Engineer: The target is a CoA-binding domain-containing protein from Actinomycetota.

Target sequence: MSIFVDADTRVVYQGLTGSQGRYYGLLNRDYGTQVVAGTNPRKAGTDVDGIPVYASVTEAVAETGATASCIFIPAPGVRDAVLEAAEGGVEFIVAITEGVPAHDEAEFYNPL

Starting minibinder sequence: HHPEPYMRFEFIFTFDRESREWRLDVNAYASEGRPERVFLANLRQLVAESEALLAELNEMARRQ

Structure prediction before any mutation:
Amino acid sequence: MSIFVDADTRVVYQGLTGSQGRYYGLLNRDYGTQVVAGTNPRKAGTDVDGIPVYASVTEAVAETGATASCIFIPAPGVRDAVLEAAEGGVEFIVAITEGVPAHDEAEFYNPL
Amino acid sequence: HHPEPYMRFEFIFTFDRESREWRLDVNAYASEGRPERVFLANLRQLVAESEALLAELNEMARRQ
Repeated sequence: MSIFVDADTRVVYQGLTGSQGRYYGLLNRDYGTQVVAGTNPRKAGTDVDGIPVYASVTEAVAETGATASCIFIPAPGVRDAVLEAAEGGVEFIVAITEGVPAHDEAEFYNPL
Repeated sequence: HHPEPYMRFEFIFTFDRESREWRLDVNAYASEGRPERVFLANLRQLVAESEALLAELNEMARRQ
């Protein structure tokens, strides 16, 4: 999956340390996206394949100049992640759902 | 690990510096044969929740 972000936009990945965030963050970086930061309040000070992880979007913006956020936080936390990104000063926020279409027993992953 | 076909929504919140308001764009991607009626109630709830979040963002922007 690719997210429409031009090559000049600096992006923070909220949830970069999770499996989905790592997969898409590294994939998009390797295709030319400026993935400049991740956030995880419990893993601040670490990195994901050279991408620094900060405790918050506010810190990530201050350190990297990120202007956009991509959210890969599990659904219960997505609302708070969107609000955190806005408070941190980003002006472009992407959250993605994935649903299992089912004829009778659908599982639907709602980020909101 | 989703079986095919499935539905994906992208919720894109953009701050418009001219109006100083957040805008929400929703992009939907569906595999052919999607069972639309199975998802309708979930879709209505999703839309309502996203509109509530947009209102929260705009209240935050007004306080700044």

Analyst: All structures and binding changes here are a model's predictions, not measurements.

Engineer: What happens if the binder takes glutamate 10 to asparagine together with leucine 57 to alanine?

Analyst: Glu10, on the binder's first strand, only grazes target Ala95 and Ile96, while Leu57, on its helix, rests against target Val82 and Leu83. The mutant ranks lower, so the starting design remains the parent sequence. Asn10 is just as peripheral, and Ala57 hardly reaches Leu83. Lost hydrophobic packing is the likelier cause, though the two mutations are not separated.

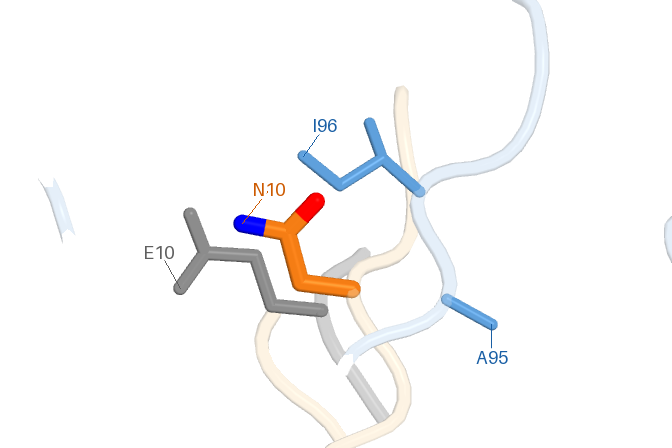
Glutamate 10 to asparagine, with the old side chain gray, the new one orange, and target Ala95 and Ile96 blue. Each close-up shows one of several predicted models, with close polar atoms joined by dashes; the description keeps to bonds found in a majority of the models.

Engineer: And leucine 57 to aspartate alone, at that same contact with target Val82 and Leu83?

Analyst: That is computed to be strongly unfavorable, and the binder can no longer be placed reliably. Burying a charge against two nonpolar side chains probably strips it of water with nothing in return.

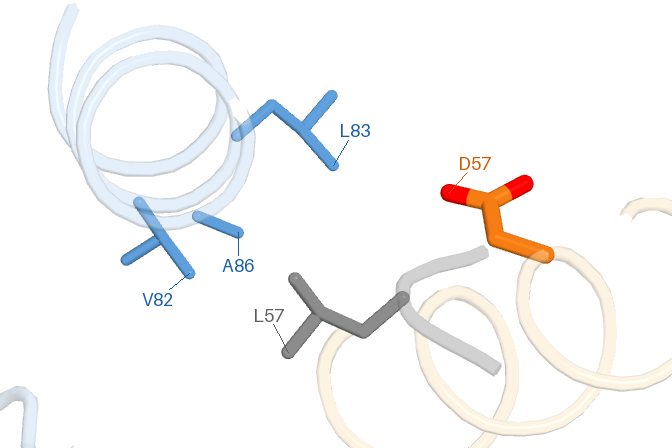
Leucine 57 to aspartate, overlaid on the parent's pose, with target Val82, Leu83 and Ala86.

Engineer: What about phenylalanine 9 to tyrosine?

Analyst: Binder Phe9 hydrogen-bonds to target Thr97 from the first strand. The predicted effect is negative. Tyr9 keeps the bond between the backbones but loses the other bond to Thr97, and the binder shifts, separating its His2 from target Glu98 and its Met60 from target Ala86. The added hydroxyl may be hard to accommodate.

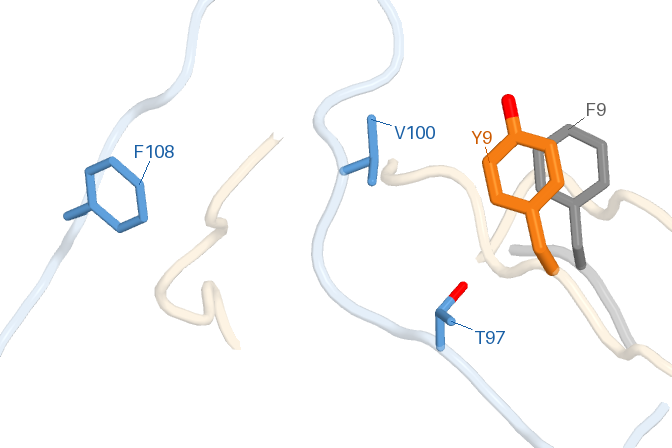
Phenylalanine 9 to tyrosine, with target Thr97, Val100 and Phe108.

Engineer: How does glutamate 56 to isoleucine fare?

Analyst: Glu56, on the binder's helix, forms a salt bridge with target Arg79 and touches Leu83. This mutant is predicted to bind more weakly. Ile56 still meets Leu83 but cannot pair with the arginine, and the pose moves, again costing the binder those His2 and Met60 contacts. The charge pair plausibly helps position the helix.

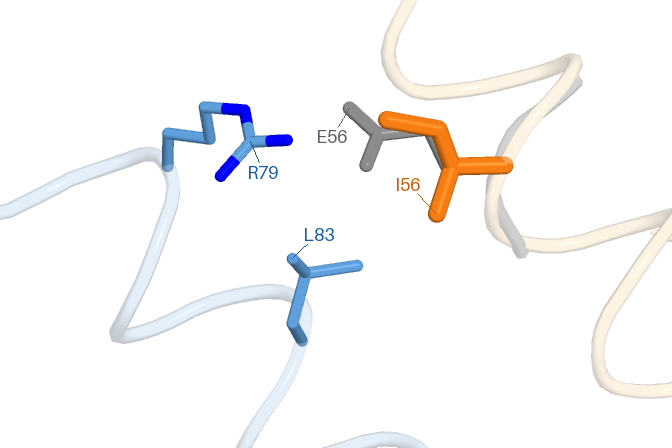
Glutamate 56 to isoleucine, beside target Arg79 and Leu83.

Engineer: Suppose proline 5 to methionine comes with tryptophan 22 to lysine.

Analyst: Binder Pro5, in a loop, lies against target Pro101, and Trp22, on the second strand, covers target Ala86, Glu91 and Ile93. The pair comes out far behind in the prediction, with no trustworthy pose to read contacts from. I suspect the loss of the broad tryptophan ring, but removing proline could also loosen the loop.

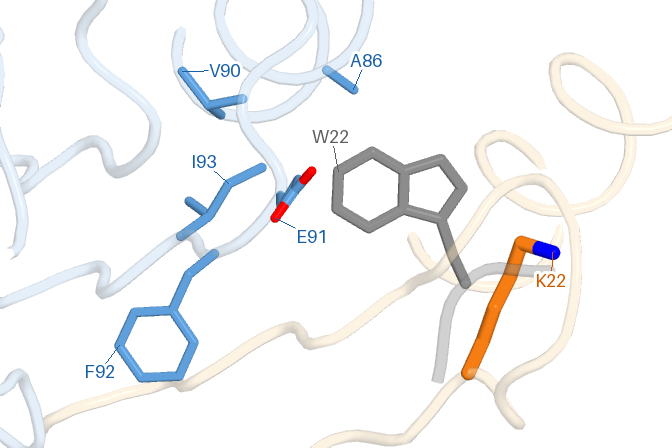
Tryptophan 22 to lysine, with target residues including Ala86, Glu91 and Ile93.

Engineer: What does methionine 7 to serine do?

Analyst: Met7, on the binder's first strand, shares a backbone hydrogen bond with target Gly99. The mutant ranks higher and becomes the parent sequence. Ser7 keeps that bond, while the pose shifts and binder His2 loses its bond to target Glu98. These contacts do not explain the gain.

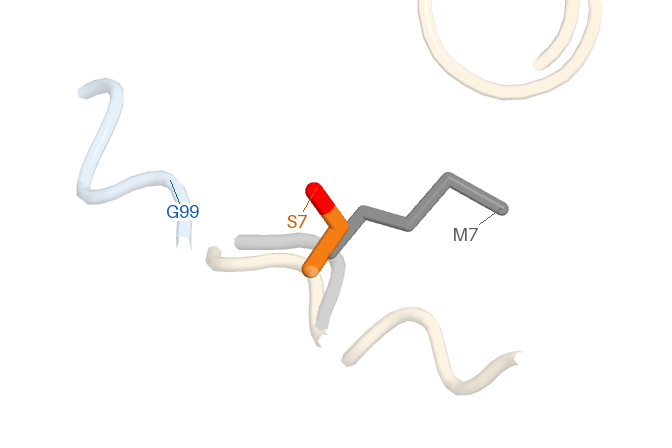
Methionine 7 to serine, next to target Gly99.

Engineer: With Ser7 in place, what about arginine 34 to valine?

Analyst: Arg34 sits in a binder loop against target Pro101. The mutation is computed to be favorable, so the parent sequence now carries Ser7 and Val34. Valine keeps the Pro101 contact, and elsewhere binder His1 meets target Tyr23 and binder Arg8 gains a salt bridge to target Glu98. A compact nonpolar group may suit the proline ring better and let nearby parts of the binder settle.

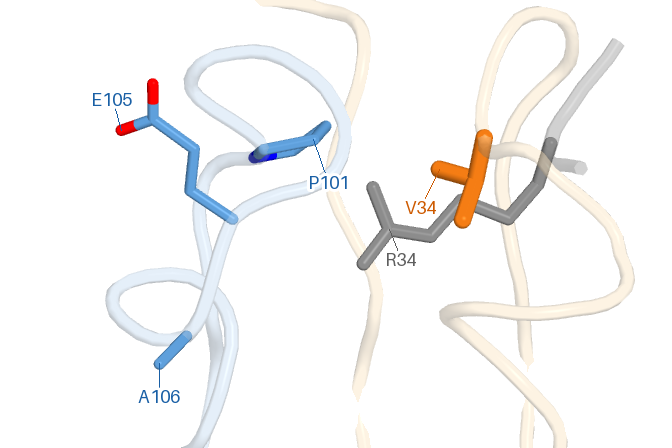
Arginine 34 to valine, with target Pro101, Glu105 and Ala106.

Engineer: How about proline 5 to tyrosine plus serine 7 to glutamate?

Analyst: In the parent sequence, Pro5 touches target Pro101 and Ser7 bonds to target Gly99. The ranking is essentially unchanged. Tyr5 spans target Val100 and Pro101, Glu7 keeps the backbone bond and reaches Pro101, and binder Tyr6 engages target Glu98 and Gly99. However, binder His1 and Phe9 lose their packing against target Tyr23 and Thr97, respectively, so gains and losses may cancel.

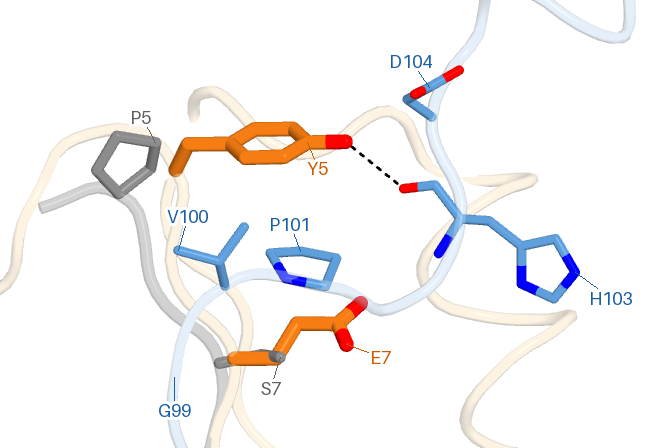
Proline 5 to tyrosine and serine 7 to glutamate, near target Gly99, Val100 and Pro101.

Engineer: And arginine 17 to valine with valine 38 to leucine?

Analyst: Binder Arg17 reaches from a loop to form a salt bridge with target Glu91, and Val38, on the helix, touches target Asp104. The mutant comes out about level in the prediction. Val17 only brushes Glu91, and Leu38 has no consistent partner. Neither original contact appears essential.

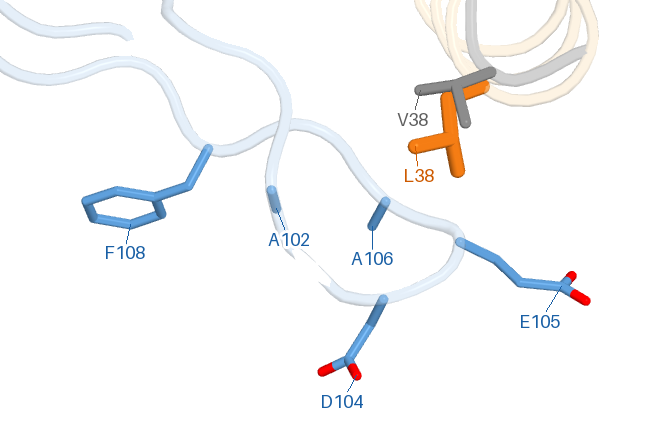
Valine 38 to leucine, with target residues including Asp104, Glu105 and Ala106.

Engineer: What if serine 7 goes back to methionine, now that Val34 is present?

Analyst: Ser7 holds target Gly99 through its backbone. The predicted effect is neutral, and the parent sequence keeps serine. Met7 retains the bond and adds contact with target Pro101, while binder His1 leaves target Tyr23. Serine's earlier advantage seems to depend on the surrounding sequence.

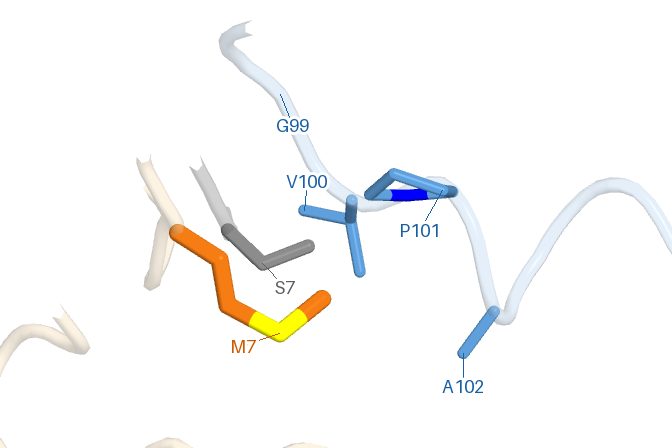
Serine 7 to methionine, with target Gly99, Val100, Pro101 and Ala102.

Engineer: What comes of histidine 2 to asparagine?

Analyst: In the current parent sequence, His2 hydrogen-bonds from the N-terminal loop to target Tyr24 and Glu98. Predicted binding stays about the same. Asn2 makes no lasting contact, and binder His1, Pro5 and Phe9 lose some packing too. Exposed hydrogen bonds compete with water, which may be why these are worth so little.

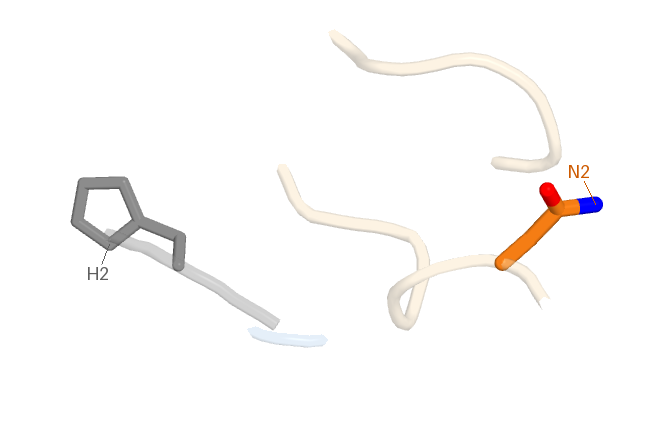
Histidine 2 to asparagine, with the old binder overlaid on the new pose and no target residue near enough to draw.

Engineer: Take histidine 2 to lysine and serine 7 to asparagine together.

Analyst: Those binder residues bond to target Tyr24 and Glu98, and to target Gly99, respectively. This mutant ranks lower. Lys2 finds no stable partner, Asn7 merely skims target Thr97 through Gly99 without the backbone bond, and binder Pro5 leaves target Pro101. Since losing the His2 bonds is tolerated with Asn2, fraying at the strand's end is a reasonable guess, although lysine may contribute.

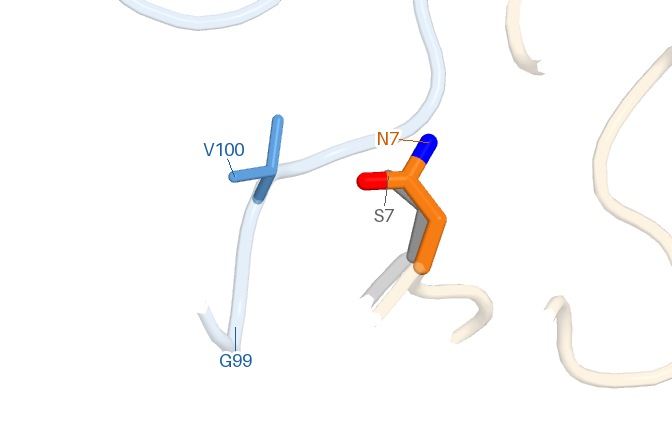
Serine 7 to asparagine, beside target Gly99 and Val100.

Engineer: What about phenylalanine 11 to methionine and isoleucine 12 to methionine?

Analyst: Both lie in the binder's first strand, where Phe11 pairs its backbone with target Ala95 and Ile12 sits against target Phe92 and Val94. The prediction shows no real difference. The methionines preserve those interactions, and Met11 adds packing against Ala95, while binder Phe9 loses some against target Thr97. Flexible hydrophobic side chains seem to be adequate substitutes here.

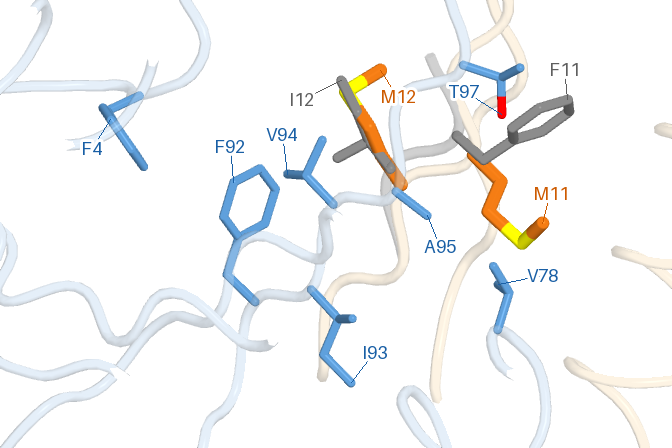
Phenylalanine 11 to methionine and isoleucine 12 to methionine, with target residues including Phe92, Val94 and Ala95.

Engineer: How does asparagine 42 to glycine do alongside leucine 57 to isoleucine?

Analyst: On the binder's helix, Asn42 touches target Tyr109, and Leu57 touches target Val82 and Leu83. The combination is computed to be unfavorable. Gly42 has no regular contact, Ile57 keeps only Val82, and binder Pro5 parts from target Pro101. Glycine tends to destabilize helices, and isoleucine's branching may fit this patch less well, so either could be responsible.

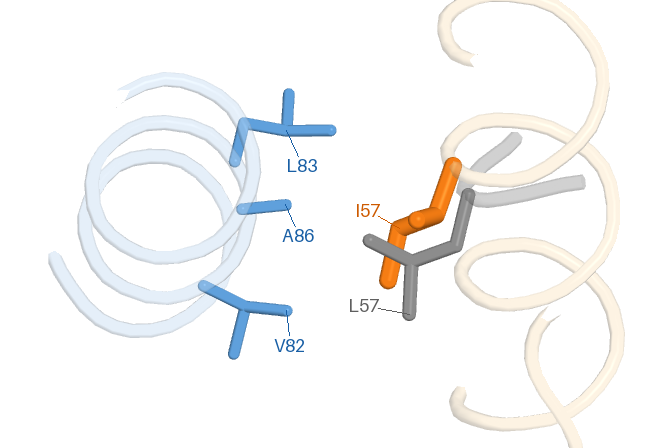
Leucine 57 to isoleucine, with target Val82, Leu83 and Ala86.

Engineer: And histidine 1 to tyrosine with phenylalanine 13 to leucine?

Analyst: Binder His1 leans on target Tyr23, while Phe13, in the first strand, contacts target Val82 and pairs its backbone with Ile93. The mutant is predicted to bind much more weakly. Tyr1 has no settled contact, and binder Phe9 loses packing against target Thr97, yet Leu13 keeps the backbone bond and touches both Val82 and Ile93. The contacts hardly explain so large a drop. Other mutants shed the His1 contact harmlessly, which points tentatively to the missing aromatic ring at 13.

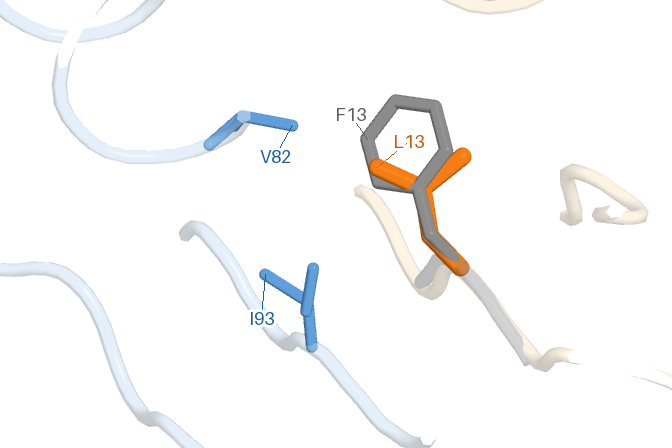
Phenylalanine 13 to leucine, with target Val82 and Ile93.

Engineer: What is the effect of serine 50 to alanine?

Analyst: Ser50, on the binder's helix, only just reaches target Leu112. The mutant ranks alongside the parent sequence, which stays as it is. Ala50 makes no persistent contact, so the serine hydroxyl probably contributes little.

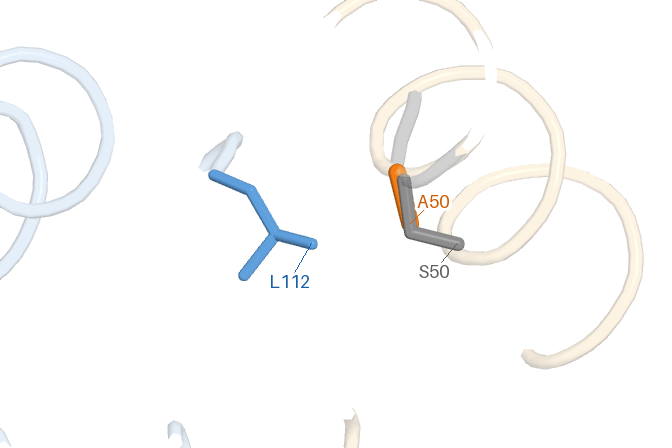
Serine 50 to alanine, near target Leu112.

Engineer: What about serine 7 to methionine combined with serine 50 to asparagine?

Analyst: Binder Ser7 has its backbone bond to target Gly99, and Ser50 its faint contact with target Leu112. This pair comes out ahead in the prediction, and both mutations are kept. Met7 preserves the bond, Asn50 has no dependable target contact, and binder Phe9 loses packing against target Thr97. Methionine alone is neutral in the same parent sequence, so Asn50 appears to make the difference, at least alongside Met7. The contacts do not show why.

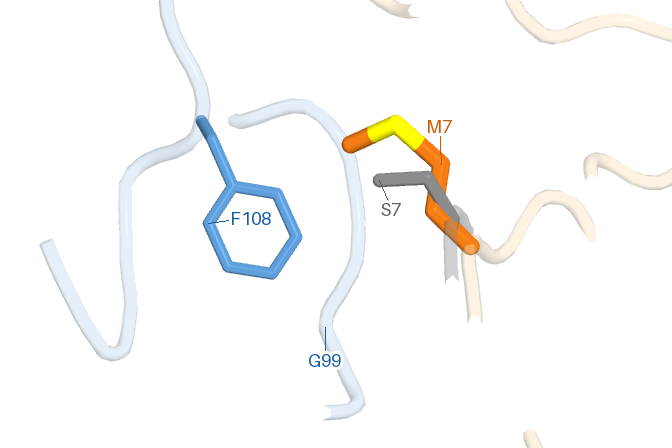
Serine 7 to methionine, with target Gly99 and Phe108.

Engineer: Which design ranks highest overall?

Analyst: That one, and it ranks far higher than the start. With position 7 back at methionine, its net mutations are arginine 34 to valine and serine 50 to asparagine.

Its sequence is: HHPEPYMRFEFIFTFDRESREWRLDVNAYASEGVPERVFLANLRQLVAENEALLAELNEMARRQ

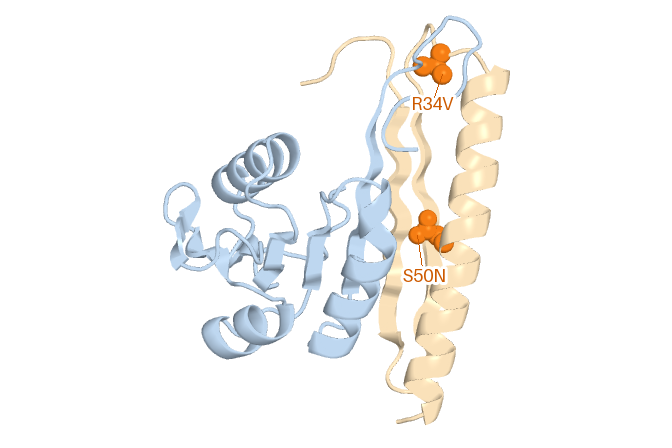
The whole final complex, with the target pale blue, the binder pale orange and the side chains that differ from the start as orange spheres.

Engineer: So what does this target want from a binder?

Analyst: The predictions favor a strand that pairs with the target's own, with binder residues 7, 9, 11, 13 and 15 bonding through the backbone to target Gly99, Thr97, Ala95, Ile93 and Glu91. Along it they prefer phenylalanine at 9 and probably at 13, accept methionines at 11 and 12, and allow several side chains at 7 when the backbone bond survives.

Beside the strand, they favor nonpolar cover for target Val82, Leu83 and Ala86, supplied by binder Leu53, Leu57, Met60 and Trp22, with Glu56 pairing with target Arg79. On the binder, valine is preferred to arginine at 34, facing target Pro101, and asparagine at 50 helps in the presence of Met7 without an evident contact. The polar contacts of binder His2 and Arg17 look dispensable.

The predictions argue against aspartate at binder position 57, tyrosine at 9 and giving up the salt bridge at 56. Less certainly, because those mutations come in pairs, they also argue against shrinking or reshaping Leu57, putting glycine in the helix, and removing the aromatic rings at 13 and 22.